A glutamate on one helix of the target stands out, because the starting nanobody reaches it with both CDR2 and CDR3. The target is a plasmid stabilization protein from Flavobacterium sp., and the site spans its N-terminal strand and the neighboring helices.

Target sequence: MEIIFMNSYLRALKKIKNADLILDLNKAIENVENAVTFSEILNVKKLSGFSNCYRIKVNNYRIGLVLDNNVITFVQFEHRKDIYKKFP

Starting nanobody: QVQLQESGGGLVQAGGSLRLSCAASERTYIILAMGWFRQGPGKEREFAAAIKLASGSTYYADSVKGRFTISRDNDKNTVYLQMNSLKPDDTAVYYCAAINSSRGDIITSADSYKYWGQGTQVTVSS

All structures and outcomes here come from a prediction model, so real binding may differ. Numbering runs sequentially along each chain rather than following an antibody scheme. Mutations are always in the binder, and each design is compared with the current lead, initially the starting nanobody.

## L32A+K52R+S55D

The binder's Leu32 rests against target Ile3 and Phe5, while Lys52 and Ser55 meet target Glu33, the serine through hydrogen bonds. If we introduce L32A+K52R+S55D, the model predicts much looser binding, with no reliable placement. Aspartate could repel Glu33, but the mutations cannot be judged separately.

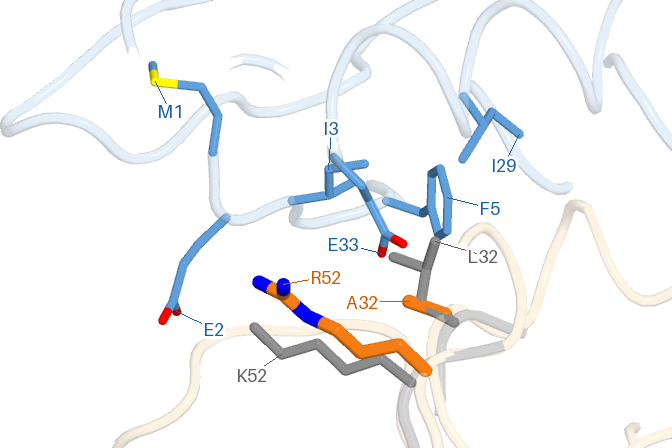
L32A and K52R near target Ile3, Phe5 and Glu33, with old side chains gray, new ones orange and target residues blue. In every panel, a dashed line is a polar contact in that particular model; only those that persist from model to model count as bonds in the text.

## I30M+S55R+R103K

Binder Ile30 touches target Leu10 and Leu13, Ser55 bonds to Glu33, and Arg103 lies against target Glu2, Ile4 and Val71. With I30M+S55R+R103K, predicted binding weakens sharply. The complex becomes uncertain, even though an arginine at 55 would complement Glu33 in charge.

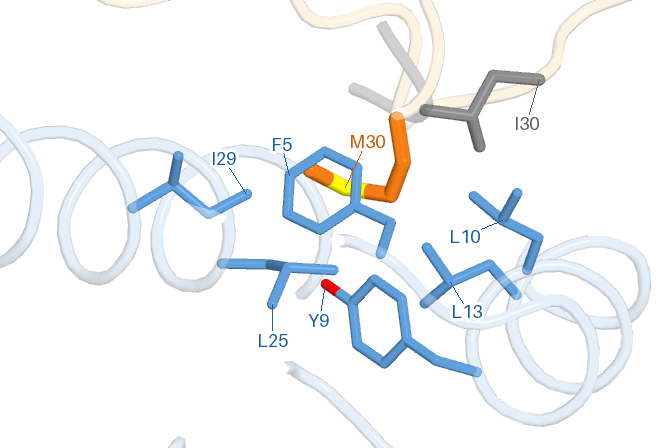
I30M beside target Leu10 and Leu13.

## R27M+A54I+N100I

Binder Arg27 grazes target Lys14, and Ala54 sits against Glu30 and Glu33. Binder Asn100 pairs backbones with target Phe5 and touches Leu10. According to the prediction, R27M+A54I+N100I makes the binder far worse at holding the target. No dependable pose emerges to show which hydrophobic replacement is responsible.

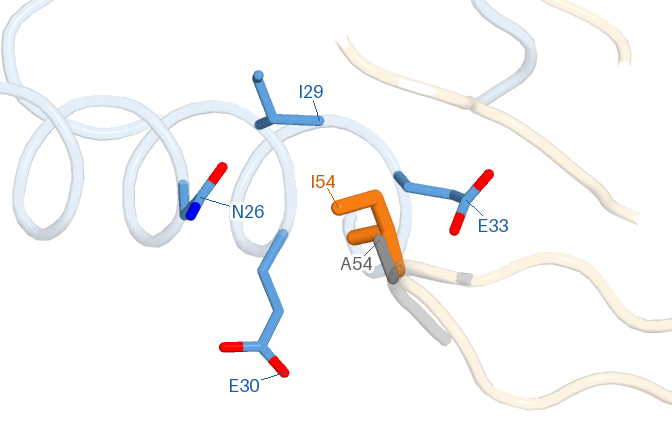
A54I overlaid on the earlier pose, near target Glu30 and Glu33.

## G104R

The backbone of binder Gly104 hydrogen bonds to target Glu2. Relative to the current lead, G104R is likely very detrimental to binding. The model cannot settle on a complex despite the opposite charges, perhaps because such a long side chain fits poorly in this part of CDR3.

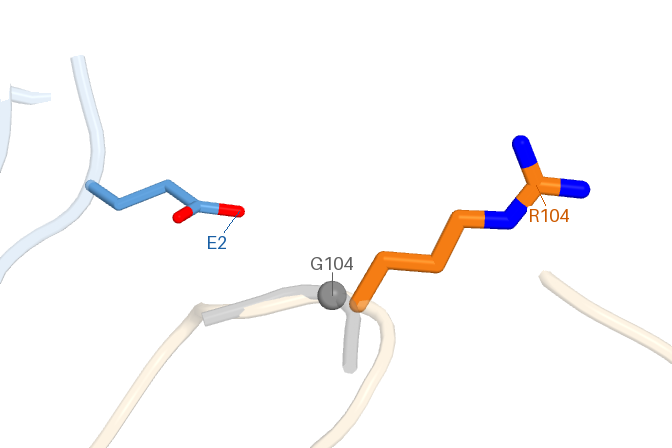
G104R overlaid on the earlier pose, beside target Glu2.

## N100D

Binder Asn100 lies against target Phe5 and Leu10, bonded to the Phe5 backbone. Predicted binding under N100D is severely impaired, and the pose is unresolved. Aspartate has nearly the same shape as asparagine, so the likely cost is putting a charge against hydrophobic side chains.

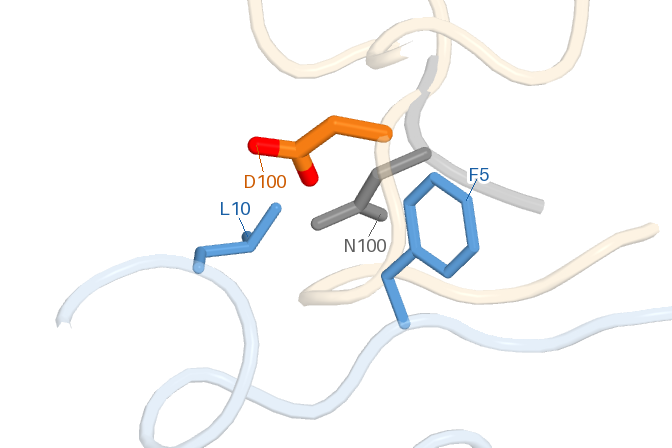
N100D overlaid on the earlier pose, with target Phe5 and Leu10.

## A54S+S55Y+K114Y

Binder Ala54 and Ser55 both hydrogen bond to target Glu33, and Lys114 to target Asn7. I'd call A54S+S55Y+K114Y a heavy loser for predicted binding. No trustworthy arrangement is found. The bulky tyrosines may disrupt these polar contacts, though neither is tested alone.

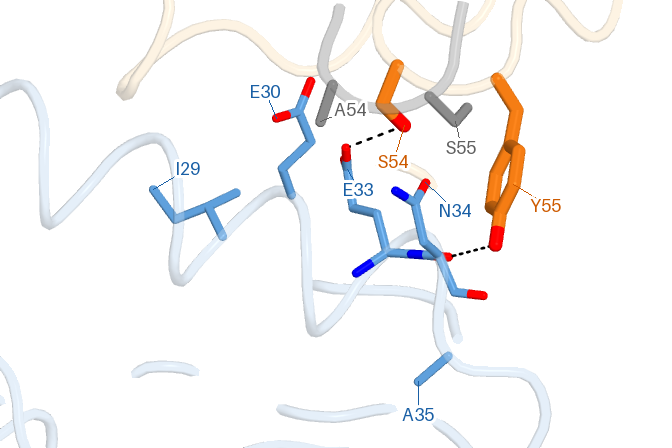
S55Y and A54S near target Glu30, Glu33 and Asn34.

## L32Q+S55P+S101D

Binder Leu32 covers target Ile3 and Phe5, Ser55 bonds to Glu33, and Ser101 bonds to the Ile3 backbone. If we introduce L32Q+S55P+S101D, we can expect far looser binding. The model offers no convincing complex. Proline lacks both serine's hydroxyl and its backbone NH, which may matter, but the other mutations could also contribute.

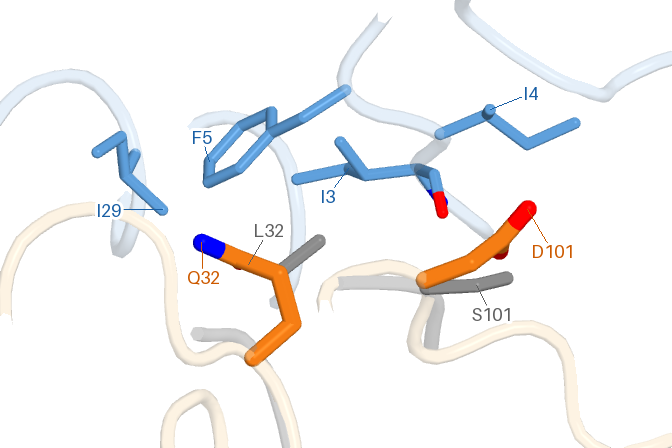
L32Q and S101D overlaid on the earlier pose, along target Ile3, Ile4 and Phe5.

## A54R

Binder Ala54 touches target Glu30 and Glu33, with a backbone hydrogen bond to the latter. With A54R, predicted binding improves. The arginine gives up the Glu33 contacts, hydrogen bonds to target Asn26 and lies against Ile29 and Glu30. Its long stem and polar tip seem suited to this mixed helical surface. This design becomes the current lead.

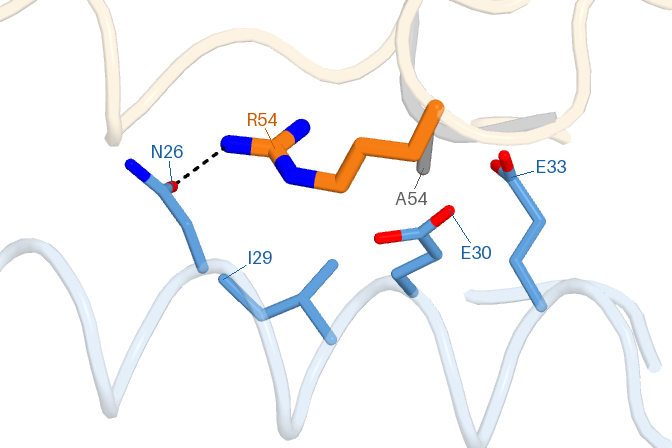
A54R with target Asn26, Ile29, Glu30 and Glu33.

## N100Q+S102L+R103W

Binder Asn100 and Ser102 pair backbones with target Phe5 and Ile3, and Arg103 rests on Glu2, Ile4 and Val71. According to the prediction, N100Q+S102L+R103W leaves the binder much worse at holding the target. Its placement is unclear, possibly because enlarging all three residues disturbs the strand pairing.

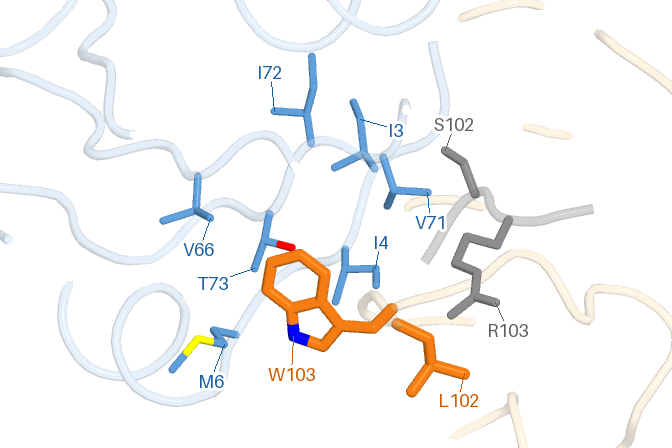
R103W and S102L overlaid on the earlier pose, near target Ile3, Ile4 and Val71.

## S101T

The side chain of binder Ser101 hydrogen bonds to the backbone of target Ile3. S101T is likely neutral for binding, relative to the current lead. Threonine keeps the bond and adds contact with target Ile4, presumably through its extra methyl group. That brings no clear gain, so the lead is unchanged.

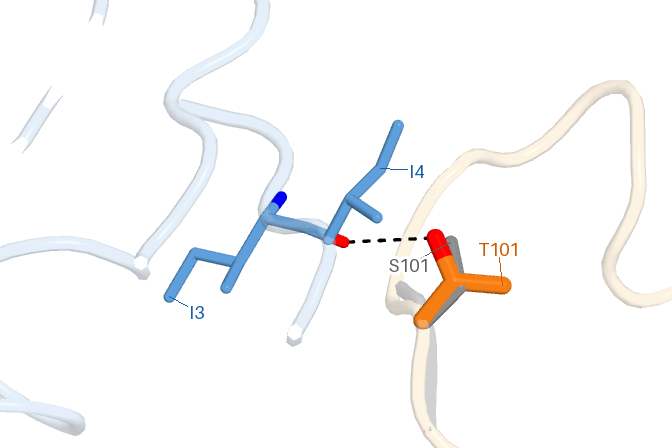
S101T beside target Ile3 and Ile4.

## L32A

Binder Leu32 sits against target Ile3 and Phe5. Under L32A alone, predicted binding is preserved. Alanine reaches only Ile3, and binder Ser55 loses its packing and backbone bond with Glu33. The leucine's bulk appears dispensable here, which hints that K52R or S55D hurt the first design, although the lead has changed since. Leu32 stays.

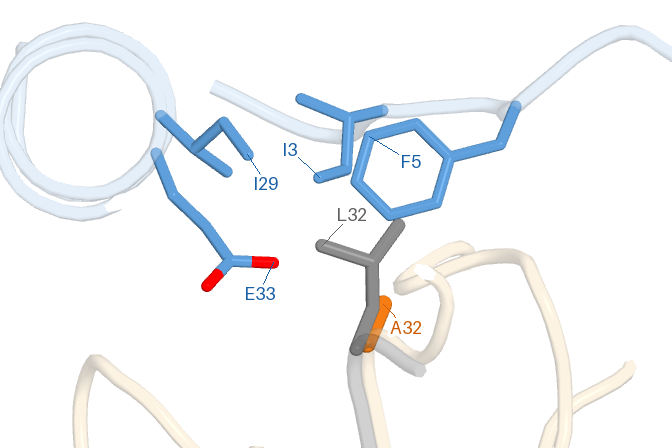
L32A with target Ile3, Phe5 and Glu33.

## I30L+R54A+G104E

Binder Ile30 touches target Leu10, Arg54 spans Asn26, Ile29 and Glu30, and Gly104 bonds to Glu2. I'd call I30L+R54A+G104E a big loser for binding in the model, which finds no credible pose. The design undoes the helpful arginine and puts a long acidic side chain near Glu2, and either could contribute.

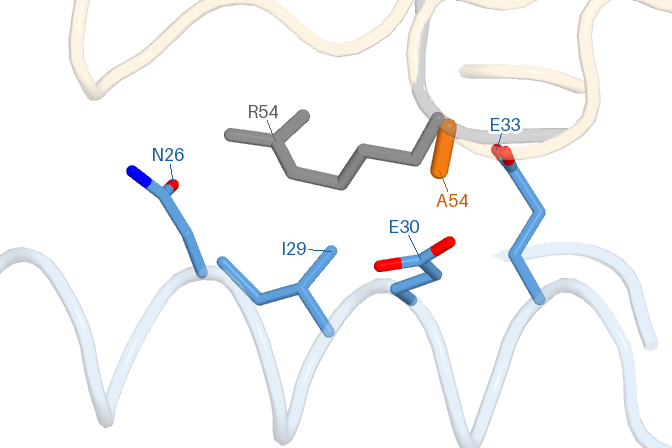
R54A overlaid on the earlier pose, with target Asn26, Ile29 and Glu30.

## S102K

Binder Ser102 pairs backbones with target Ile3, while its hydroxyl bonds to that backbone and to Glu33. If we introduce S102K, the predicted result is much looser binding, without a well-defined complex. A small hydroxyl bridging strand and helix is probably hard to replace with a long lysine, even beside a glutamate.

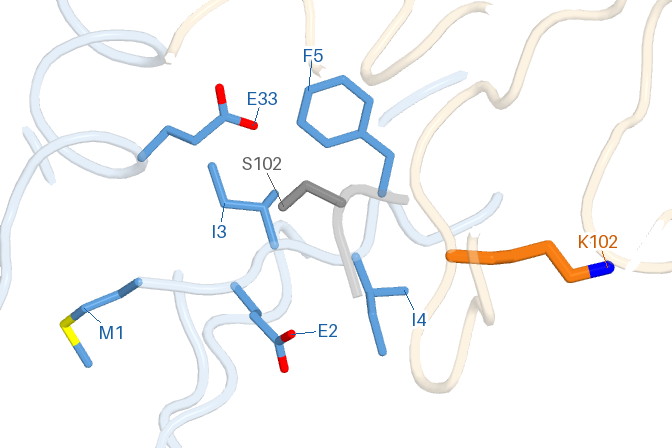
S102K overlaid on the earlier pose, near target Ile3 and Glu33.

## R103L

Binder Arg103 stretches across target Glu2, Ile4 and Val71. With R103L, computed binding weakens greatly, and the pose becomes uncertain. Leucine might suit the hydrophobic pair, but it lacks arginine's reach and charge. The lysine and tryptophan designs also fare poorly, though with other mutations present, so the particular shape of arginine may matter too.

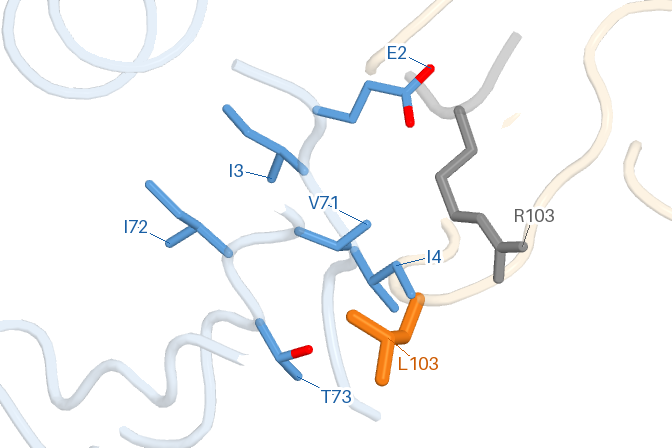
R103L overlaid on the earlier pose, among target Glu2, Ile4 and Val71.

## G104N

Binder Gly104 meets target Glu2 through its backbone alone. According to the prediction, G104N makes the binder better at holding the target. Asparagine keeps that bond, adds a side-chain hydrogen bond and nestles against Glu2. This apparently outweighs binder Arg103 losing touch with Glu2 and binder Asp105 drawing near its like charge. A short, neutral amide may fit where arginine does not. G104N joins A54R in the current lead.

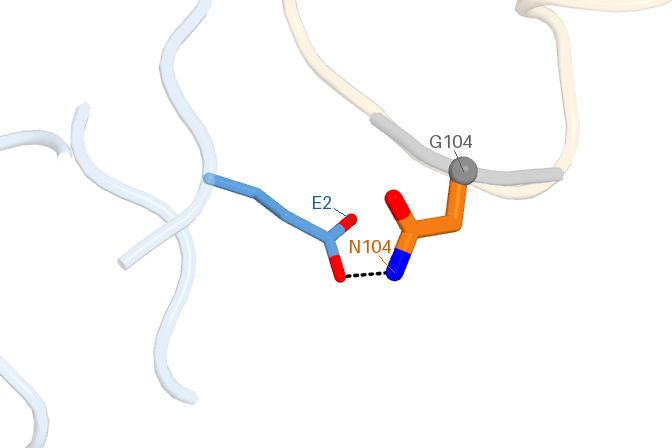
G104N beside target Glu2.

## Y29I+I31V+S101T

Binder Tyr29 touches target Leu13 and Ile22 and bonds to the Leu13 backbone. Binder Ile31 has no steady target contact, and Ser101 bonds to the Ile3 backbone. Relative to the current lead, Y29I+I31V+S101T is likely beneficial for binding.

The binder's new Ile29 lies against target Leu13, Leu25 and Asn26, and Val31 still makes no steady contact. Thr101 keeps the Ile3 bond and adds Ile4. Elsewhere, binder Arg27 gains a bond to the Leu13 backbone and Arg103 regains Glu2. A better fit between the helices is plausible, since S101T alone was neutral on an earlier lead, but no single mutation can take the credit. All three are kept.

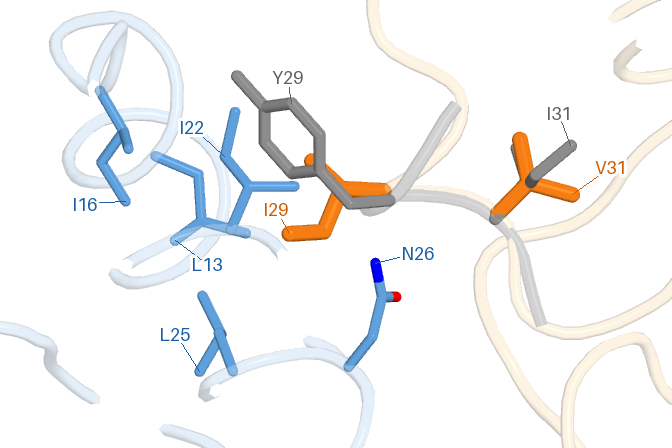
Y29I and I31V, with target Leu13, Ile22, Leu25 and Asn26.

## What the target wants

The best design is Y29I+I31V+A54R+S101T+G104N. It has a confidently modelled interface and is predicted to bind far better than the start.

Final nanobody: QVQLQESGGGLVQAGGSLRLSCAASERTIIVLAMGWFRQGPGKEREFAAAIKLRSGSTYYADSVKGRFTISRDNDKNTVYLQMNSLKPDDTAVYYCAAINTSRNDIITSADSYKYWGQGTQVTVSS

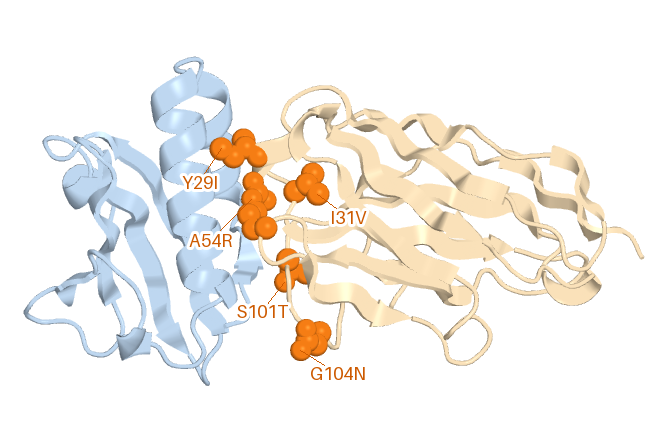
The final complex, with the target pale blue, the binder pale orange and the mutated side chains as orange spheres.

The predictions favor a CDR3 that pairs with the target's N-terminal strand. That means neutral Asn100 against Phe5, serine or threonine at 101, and small Ser102 linking Ile3 to Glu33. They also favor Arg103 across Ile4 and Val71, and asparagine at 104 beside Glu2.

On the helices, the favored binder places hydrophobic side chains at 29 and 30 against target Leu10, Leu13 and Leu25, with Arg54 reaching Asn26. Binder position 32 tolerates alanine. Ser55 is prudent to keep at Glu33, since every design replacing it fares badly, although always alongside other mutations.

The predictions argue against aspartate at 100, lysine at 102, leucine at 103 and arginine at 104. Near this target's glutamates, an opposite charge is not enough, and the side chain's size and hydrogen bonding appear to matter at least as much.